Interviewer: The target is a DUF4180 domain-containing protein from the Sinorhizobium/Ensifer group, and the binder is a nanobody. The site poses a mixed chemical problem: helices show aromatic and greasy side chains right beside acids, with a basic patch at one edge. How does one small surface satisfy all of that? These are the two chains, each numbered straight along its sequence.

Target: MEQLIEIANTRILQCADEGTPLRAAGDANDFLGDAWAHTADMLAIPVARLGPDFLDLSTRVAGEVFQKFVNYRMKCAIVGDISVALEGSKALRDFVRETNKGNALWFVRDFDELRIKLAGAA
Starting nanobody: QVQLQESGGGLVEAGGSLRLSCLGSGLISSFLAVGWFRQAPGKEREFVASITWKGGSTNYADSVKGRFTISRDNAKNTVYLQMSSLKPEDTAVYYCAGAGYGNDQVWGQGTQVTVSS

This is the structural model for those sequences.
Amino acid sequence: MEQLIEIANTRILQCADEGTPLRAAGDANDFLGDAWAHTADMLAIPVARLGPDFLDLSTRVAGEVFQKFVNYRMKCAIVGDISVALEGSKALRDFVRETNKGNALWFVRDFDELRIKLAGAA
Amino acid sequence: QVQLQESGGGLVEAGGSLRLSCLGSGLISSFLAVGWFRQAPGKEREFVASITWKGGSTNYADSVKGRFTISRDNAKNTVYLQMSSLKPEDTAVYYCAGAGYGNDQVWGQGTQVTVSS
Repeated sequence: MEQLIEIANTRILQCADEGTPLRAAGDANDFLGDAWAHTADMLAIPVARLGPDFLDLSTRVAGEVFQKFVNYRMKCAIVGDISVALEGSKALRDFVRETNKGNALWFVRDFDELRIKLAGAA
Repeated sequence: QVQLQESGGGLVEAGGSLRLSCLGSGLISSFLAVGWFRQAPGKEREFVASITWKGGSTNYADSVKGRFTISRDNAKNTVYLQMSSLKPEDTAVYYCAGAGYGNDQVWGQGTQVTVSS
């Protein structure tokens, strides 16, 4: 289920679709611990692993989780289709657009898009 | 800062068992994960096993799966590596390590395990 892959010299831990959902910053600890064990540079977390409030920015769940990843110098990609959430929230659309311009935290639809972003991350 | 100290190494015959302990000077629950690595003479240090603090998720290198078990005892502030069915290839210095805050790593000084044929 979980596997380590390399794209453009980035070691990525592909998290399983099933497992403890990422509901709060405390849940991020196991993701970070597993990344450490695999010597990963980036976590690829499927949308299926997100808790129900994760994409609701008013809950601050995503912000706290991502801040923890930043504090541990772990890059993160959320992989999957979030179009329904984007349609319902201008704040989320703005956040995704801005964070995707950086190099620490990305929202991508699939691994093909992740591959393109990693290859063109300059 | 929490320091880590390994113990339990020694000389053991092939097929035997040994339990390594990793004791923290402070709460090892402050680490995201605690794990064991090993380094044989002339080889790179390699991952052996890890356990996360919150969920108790464990990981094992393929070479030790089914033979080694990592566990923790929070009351004793200790992480254990139970090694069974030992082989001469398991001969190495075993290090306890913790994934600290800010992705800093803390390493113990190592304990020698020697498996004789």

Designer: The target's Trp36, Tyr72 and Leu32 want packing, while its Asp30 and Asp34 want hydrogen-bonding partners. The starting nanobody places its Leu32 against Asn29, Leu32 and Tyr72 of the target, and several small residues around the target's Trp36. Structures and binding changes alike come from computation, with a model scoring predicted interfaces; nothing here is measured.

Interviewer: The first step is K54N, in the second binding loop, CDR2. Would it be expected to raise or lower binding?

Designer: Neither; predicted binding stays about the same, so the starting design remains the reference. The binder's Lys54 packs only on the target's Gly26. Asn54 sits loosely near Gly26, Asn29 and Asp30. Probably little changes because neither side chain has a firm hold there.

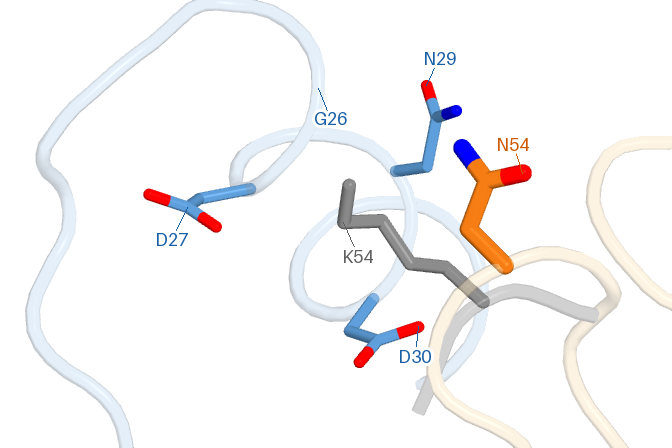
K54N, with the old side chain in gray, the new one in orange and the target's Gly26, Asp27, Asn29 and Asp30 in blue. Only one of the repeated predictions is pictured each time, with dashes for its possible hydrogen bonds; only those that persist from model to model count as bonds in the text.

Interviewer: Next come T52I in CDR2 and Y101P in CDR3, together. Does binding survive the pair intact?

Designer: Yes, and the model expects it to improve, so both swaps enter the reference. The binder's Thr52 hydrogen-bonds to the target's Asp30 and packs on Asp30 and Gly33; Ile52 gives up that bond and packs on Asn29 and Gly33. Pro101 keeps Tyr101's packing on the target's Tyr72 but loses Asn71. Nearby, the binder's Ser50 now packs on Trp36, and Gly102 forms a backbone-to-backbone hydrogen bond with Asn71. Greasy Ile52 may suit packing better than Thr52, but the two swaps can't be credited separately.

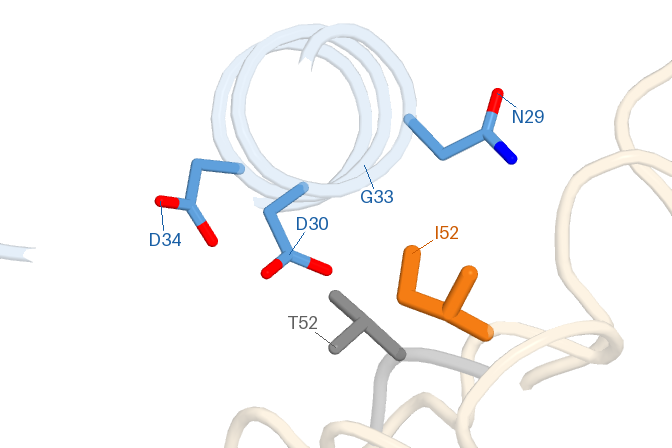
T52I, with the target's Asn29, Asp30, Gly33 and Asp34.

Interviewer: A99Y puts a large aromatic residue in CDR3 where there was a small one. Does the binder bind better with it?

Designer: Yes, far better by prediction, and Tyr99 joins the reference. The binder's Ala99 reaches only the target's Trp36. Tyr99 packs on Leu32, Trp36 and Tyr72, and the binder's Gln105 gains a hydrogen bond to Trp36. The likely reason is size and aromaticity: a broad ring covers greasy surface that a methyl group can't.

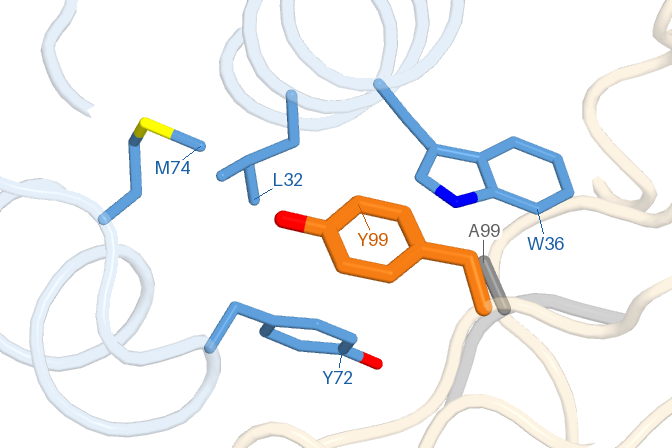
A99Y, with the target's Leu32, Trp36, Tyr72 and Met74.

Interviewer: With Tyr99 in place, the next step pairs Y99K with G102L. Does that tend to improve or spoil binding?

Designer: It tends to spoil it, the model says, so the reference keeps Tyr99 and Gly102. Lys99 still packs on the target's Trp36 but loses Leu32 and Tyr72. Leu102 keeps the backbone bond with Asn71 and adds packing on that residue. A charged, flexible chain is probably a poor stand-in for the ring, though this pair alone can't prove which swap does the harm.

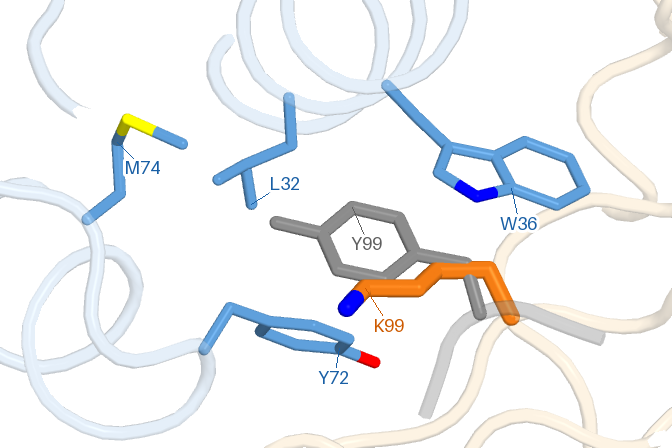
Y99K, with the target's Leu32, Trp36, Tyr72 and Met74.

Interviewer: Y99H keeps a ring at that position, and Q105L comes with it. Is this variant worse than the reference?

Designer: Yes, far worse in the prediction, and neither swap is kept. His99 packs on the target's Trp36 and Tyr72 but no longer on Leu32. Leu105 packs on Trp36, where Gln105 had a hydrogen bond. The smaller, more polar ring and the loss of a polar group at 105 may both cost something; their shares are unknown.

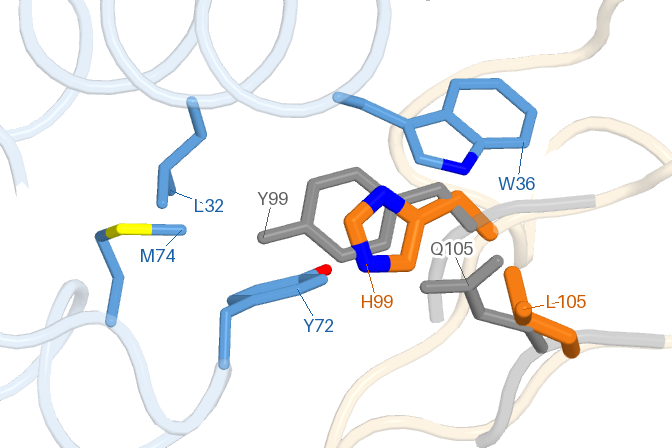
Y99H and Q105L, with the target's Leu32, Trp36, Tyr72 and Met74.

Interviewer: L32D, in CDR1, comes with N59W, in CDR2. Raise or lower?

Designer: Lower it, and by a lot, according to the model; the reference stands. The binder's Leu32 packs on the target's Asn29, Leu32 and Tyr72, while Asn59 hydrogen-bonds to Asp34 and packs on Ala37. With both replaced, the model can't settle where either new side chain goes. A charged Asp32 is likely a bad match for a greasy contact, but the pair leaves the blame shared.

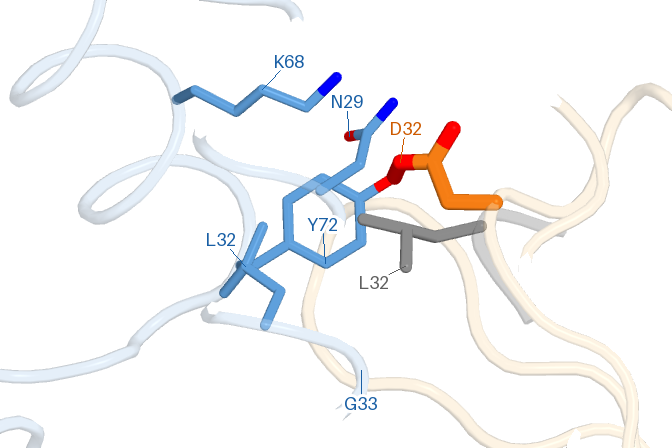
L32D, with the target's Asn29, Leu32, Gly33, Lys68 and Tyr72.

Interviewer: Three swaps at once: A33G in CDR1, and G100F and Q105E in CDR3. Does binding survive them intact?

Designer: No, it is predicted to weaken, and the reference is unchanged. The binder's Ala33 packs on the target's Trp36, and Gly33 has only a faint contact there. Phe100, despite its size, touches Tyr72 no more firmly than Gly100 did. Glu105 retains the hydrogen bond to Trp36. The binder's Ile52 also loses its packing on Asn29 and Asp30. Losing the Ala33 side chain may matter, but no single swap is isolated.

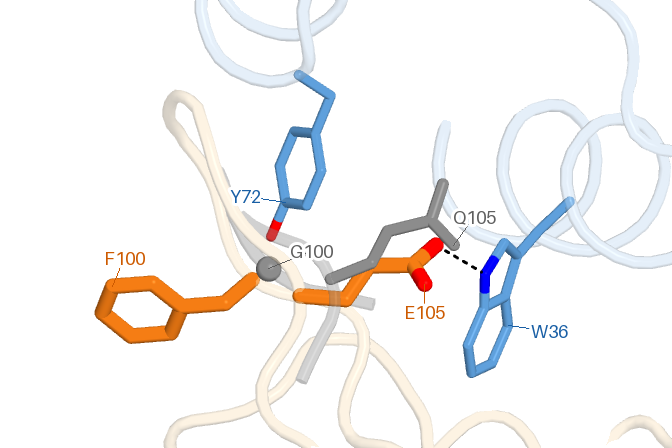
Q105E and G100F, with the target's Trp36 and Tyr72.

Interviewer: Q105E returns, now with G55S in CDR2 and G102V in CDR3. Does the binder bind better?

Designer: Yes, better by prediction, and all three enter the reference. Gly55 has no steady contact, whereas Ser55 hydrogen-bonds to the target's Asp30. Val102 keeps the backbone bond with Asn71 and packs on Asn71 and Arg73. Glu105 holds the hydrogen bond to Trp36, as Gln105 did. In exchange, the binder's Ser57 loses its bond to Asp30 and Asn103 its packing on Arg73. The added polar contact and packing plausibly help, as a group.

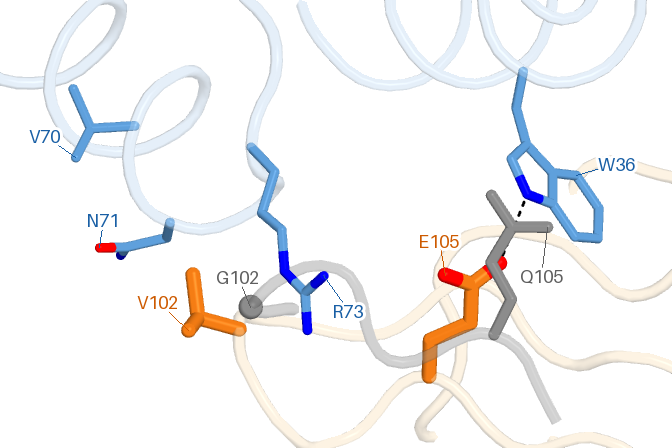
G102V and Q105E, with the target's Trp36, Val70, Asn71 and Arg73.

Interviewer: L32F trades one greasy residue for a larger one. Does it improve or spoil binding?

Designer: It spoils it, with a large predicted loss, so Leu32 stays. Phe32 packs on the same target residues, Asn29, Leu32 and Tyr72. The damage shows around it: the binder's Ser50 loses Trp36, Asn59 loses Ala37, and Tyr99 loses a hydrogen bond from its side chain to the backbone of Tyr72. Some new packing appears on Gly33 and Asp34. The larger ring probably disturbs its neighbors.

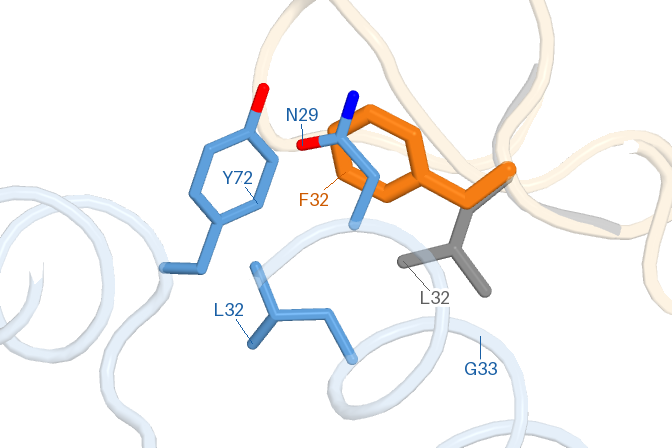
L32F, with the old binder laid onto the new pose and the target's Asn29, Leu32, Gly33 and Tyr72.

Interviewer: S50F is another gain in bulk, this time in CDR2. Is it worse than the reference?

Designer: Yes, worse in the model's estimate, and Ser50 is retained. The binder's Ser50 packs on the target's Trp36; Phe50 packs instead on Gly33, Asp34 and Ala37. Meanwhile Ser55 loses its hydrogen bond to Asp30, Ile52 loses Gly33 and Asn59 loses Ala37. Phe50 makes more contact itself, but its bulk seems to cost the residues around it.

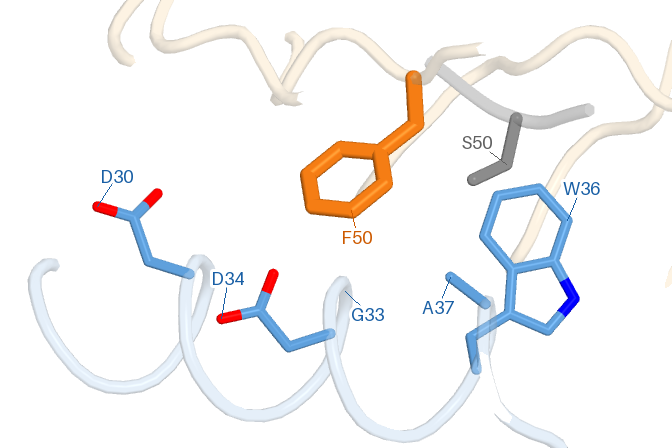
S50F, with the target's Asp30, Gly33, Asp34, Trp36 and Ala37.

Interviewer: L32P, A33D and Y99D change three packing positions together. Would binding rise or fall?

Designer: Fall, and far, the model expects; none is carried forward. The reference has Leu32, Ala33 and Tyr99 packed against the target's Leu32, Trp36 and Tyr72, among others. In the variant, none of the three new residues can be placed reliably. Two acids in greasy surroundings are a likely cause, though the swaps aren't separated.

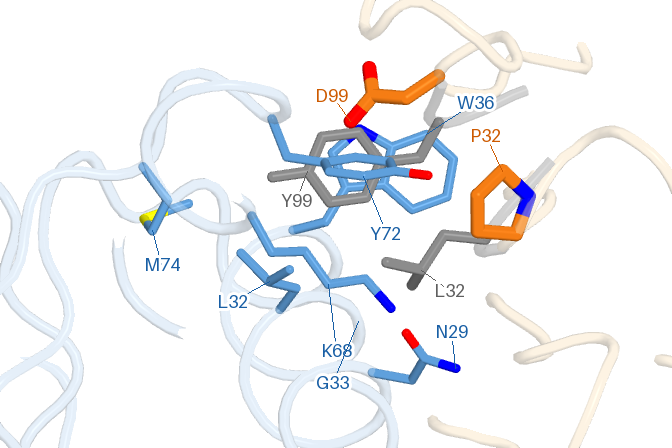
Y99D and L32P, with the variant laid onto the earlier design's pose and the target's Asn29, Leu32, Gly33, Trp36, Lys68, Tyr72 and Met74.

Interviewer: L32W, G100R and P101Y bring in three large side chains. Does binding survive?

Designer: No, it is predicted to weaken greatly, and the reference holds. The binder's Leu32 and Pro101 both pack on the target's Tyr72, and Gly100 lies close to it. The model finds no dependable position for any of the replacements. Too much added bulk is a fair guess, but it can't be pinned on one residue.

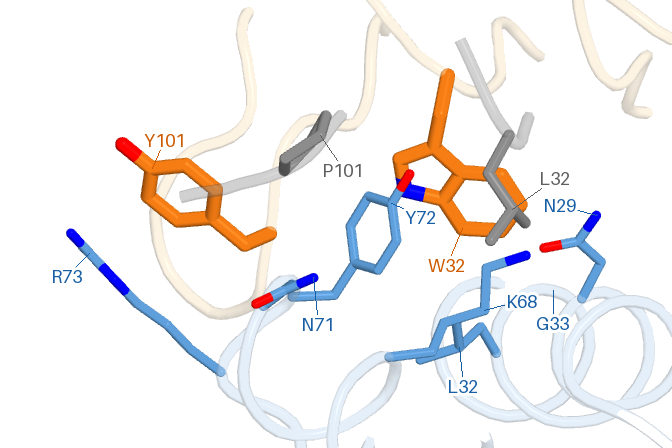
L32W and P101Y, with the target's Asn29, Leu32, Gly33, Lys68, Asn71, Tyr72 and Arg73.

Interviewer: S50F comes back, joined by I52V. Does the binder bind better this way?

Designer: No, worse by prediction, and neither is adopted. Phe50 again packs on the target's Gly33, Asp34 and Ala37 rather than Trp36. Val52 packs on Asn29 and Asp30, where Ile52 had Asp30 and Gly33. Tyr99 loses its bond to Tyr72's backbone, and Val102 loses its backbone bond with Asn71. Since S50F alone is also unfavorable, its bulk is a probable cause; the effect of I52V stays unknown.

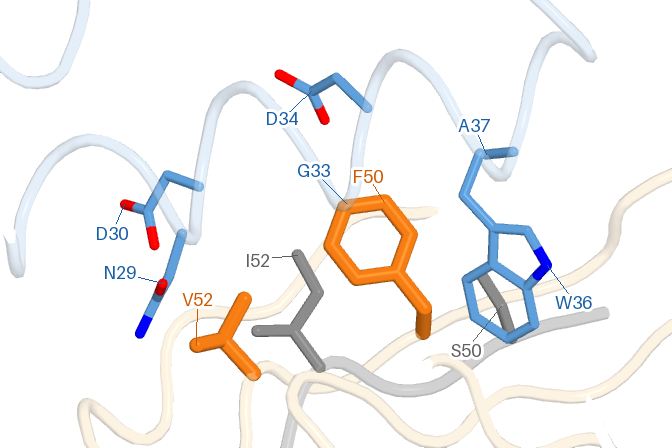
S50F and I52V, with the target's Asn29, Asp30, Gly33, Asp34, Trp36 and Ala37.

Interviewer: L32W appears again, with G35L beside it in CDR1. Improve or spoil?

Designer: Spoil, and the predicted loss is large; the reference stays put. Leu32's packing on the target's Asn29, Leu32 and Tyr72 is no longer dependable once Trp32 replaces it. Gly35 only grazes Trp36, and Leu35 can't be placed with confidence either. Extra bulk may be unwelcome at one or both positions.

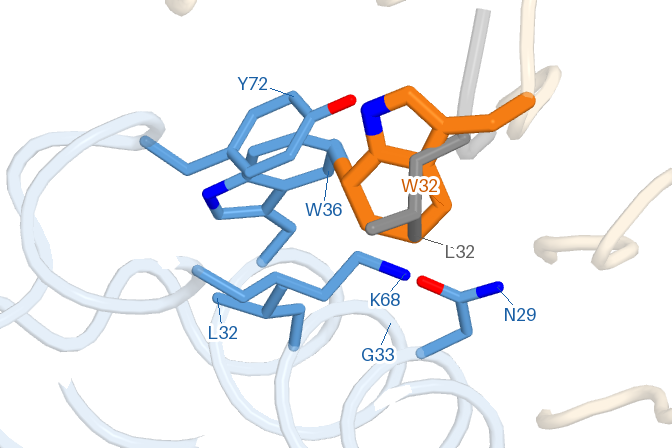
L32W, with the target's Asn29, Leu32, Gly33, Trp36, Lys68 and Tyr72.

Interviewer: Now Y99K on its own. Is it worse than the reference?

Designer: Yes, far worse in the prediction, so Tyr99 remains. Lys99 packs on the target's Trp36 and Tyr72 but loses Leu32, along with the side-chain hydrogen bond to Tyr72's backbone. Ser57 regains a bond to Asp30, which doesn't compensate. This time the loss belongs to the one swap, and the likely reason is a charged chain replacing an aromatic ring.

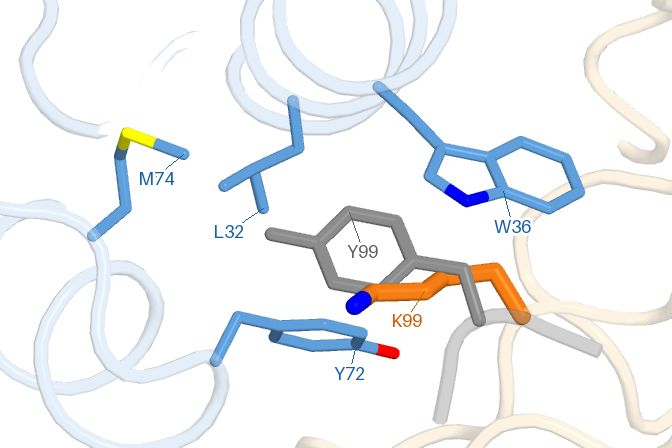
Y99K, with the target's Leu32, Trp36, Tyr72 and Met74.

Interviewer: G98Y adds a tyrosine right next to that one. Raise or lower?

Designer: Lower it, by a wide margin, in the model's view; Gly98 stays. Tyr98 has no more than Gly98's faint contact with the target's Trp36. Tyr99 loses its bond to Tyr72's backbone, while Ser57 gains one to Asp30. Those changes don't fully explain so large a drop; bulk disturbing the loop is only a possibility.

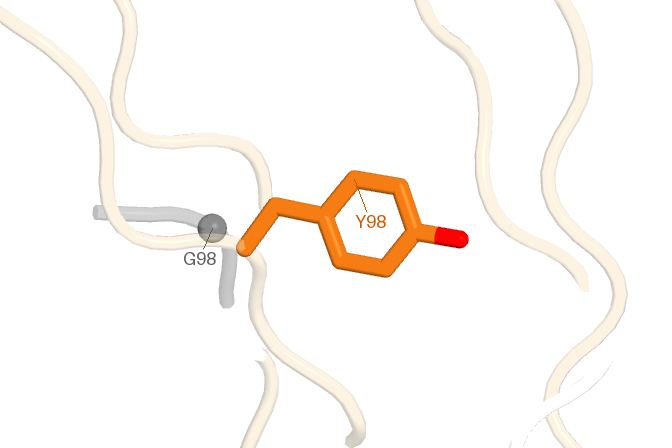
G98Y, with no target residue close enough to be drawn.

Interviewer: L32F, S57G and P101Y go in together. Does binding survive intact?

Designer: No, the prediction is much weaker binding, and the reference is kept. Phe32 again packs on the target's Asn29, Leu32 and Tyr72, and again Ser50 loses Trp36 and Asn59 loses Ala37. Tyr101 has no lasting contact where Pro101 packs on Tyr72, and Gly57 gives up Ser57's slight touch on Asp30. L32F alone is already very unfavorable, so its size may account for much of this; the other two can't be judged.

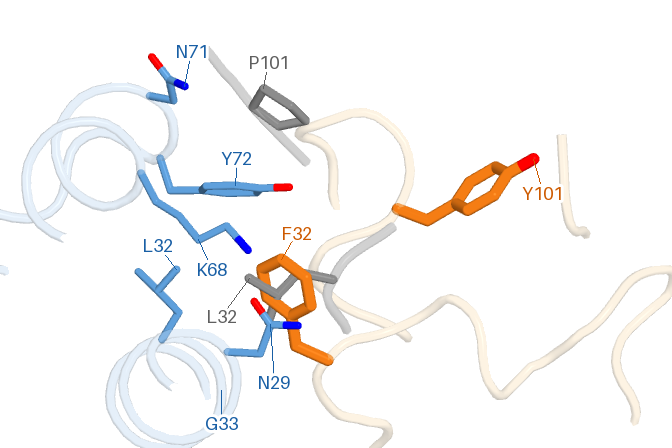
L32F and P101Y, with the target's Asn29, Leu32, Gly33, Lys68, Asn71 and Tyr72.

Interviewer: G100E and N103G both fall in CDR3. Does the binder bind better with them?

Designer: No, worse, the model predicts, and neither is carried forward. Glu100 stays only loosely near the target's Tyr72, and Gly103 loosely near Asn71 and Arg73. Tyr99 loses its bond to Tyr72's backbone, and Val102 trades packing on Arg73 for a backbone hydrogen bond to it. Glu105 gains packing on Trp36. With gains and losses mixed, the contacts don't settle the cause.

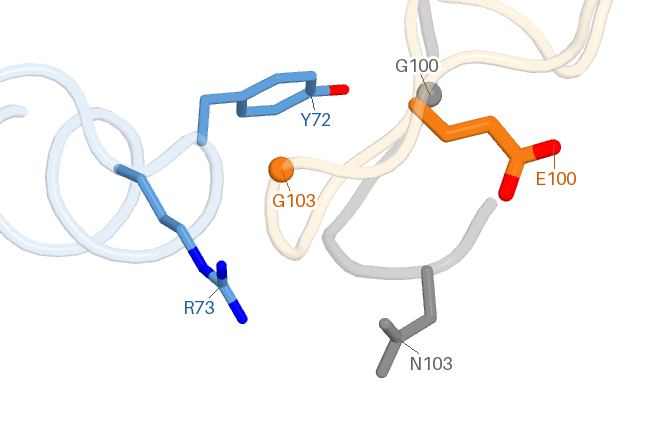
N103G and G100E, with the old binder laid onto the new pose and the target's Tyr72 and Arg73.

Interviewer: So which design stands as the overall best?

Designer: The one carrying T52I, G55S, A99Y, Y101P, G102V and Q105E. It is predicted to bind far better than the starting nanobody, though whether it really binds is unknown.

Final nanobody: QVQLQESGGGLVEAGGSLRLSCLGSGLISSFLAVGWFRQAPGKEREFVASIIWKSGSTNYADSVKGRFTISRDNAKNTVYLQMSSLKPEDTAVYYCAGYGPVNDEVWGQGTQVTVSS

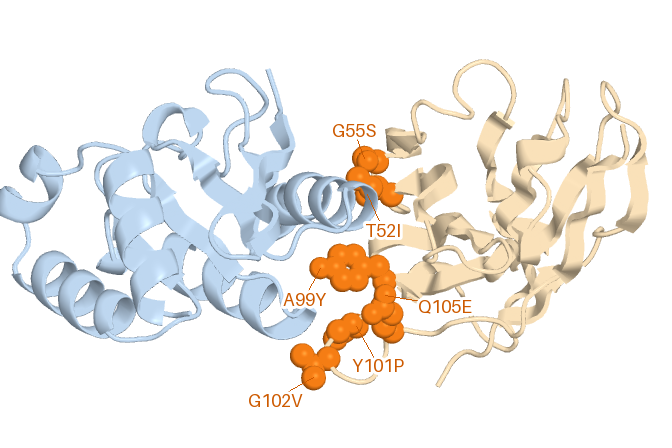
The whole final complex, with the target in pale blue, the binder in pale orange and the side chains that differ from the start as orange spheres.

Interviewer: What does this target want from a binder?

Designer: Above all, the predictions favor a tyrosine at binder position 99, covering the target's Leu32, Trp36 and Tyr72. Alanine and lysine each compare far worse there on their own; histidine and aspartate also lose, but in combinations. Position 32 favors leucine: phenylalanine alone is very costly, and every step with aspartate, proline or tryptophan there does badly.

Around those two, small residues look best. Ser50 is favored over phenylalanine and Gly98 over tyrosine. Ala33 packs on Trp36, and both steps that replace it lose, though never by that swap alone. Gly100 also appears only in losing combinations when changed, so caution there is sensible but unproven.

Ile52 and Pro101 arrive together, as do Ser55, Val102 and Glu105, so their individual worth is open. Their contacts suggest greasy packing at 52, 101 and 102, and a polar group at 55 for the target's Asp30. At 105, glutamine and glutamate both keep the hydrogen bond to Trp36. Asn59, which bonds to Asp34, seems worth keeping. Position 54 looks tolerant.

What the predictions advise against is charge in the greasy center, and bulk added where neighbors are already packed. A new side chain can make plenty of contact itself and still cost the interface more than it brings.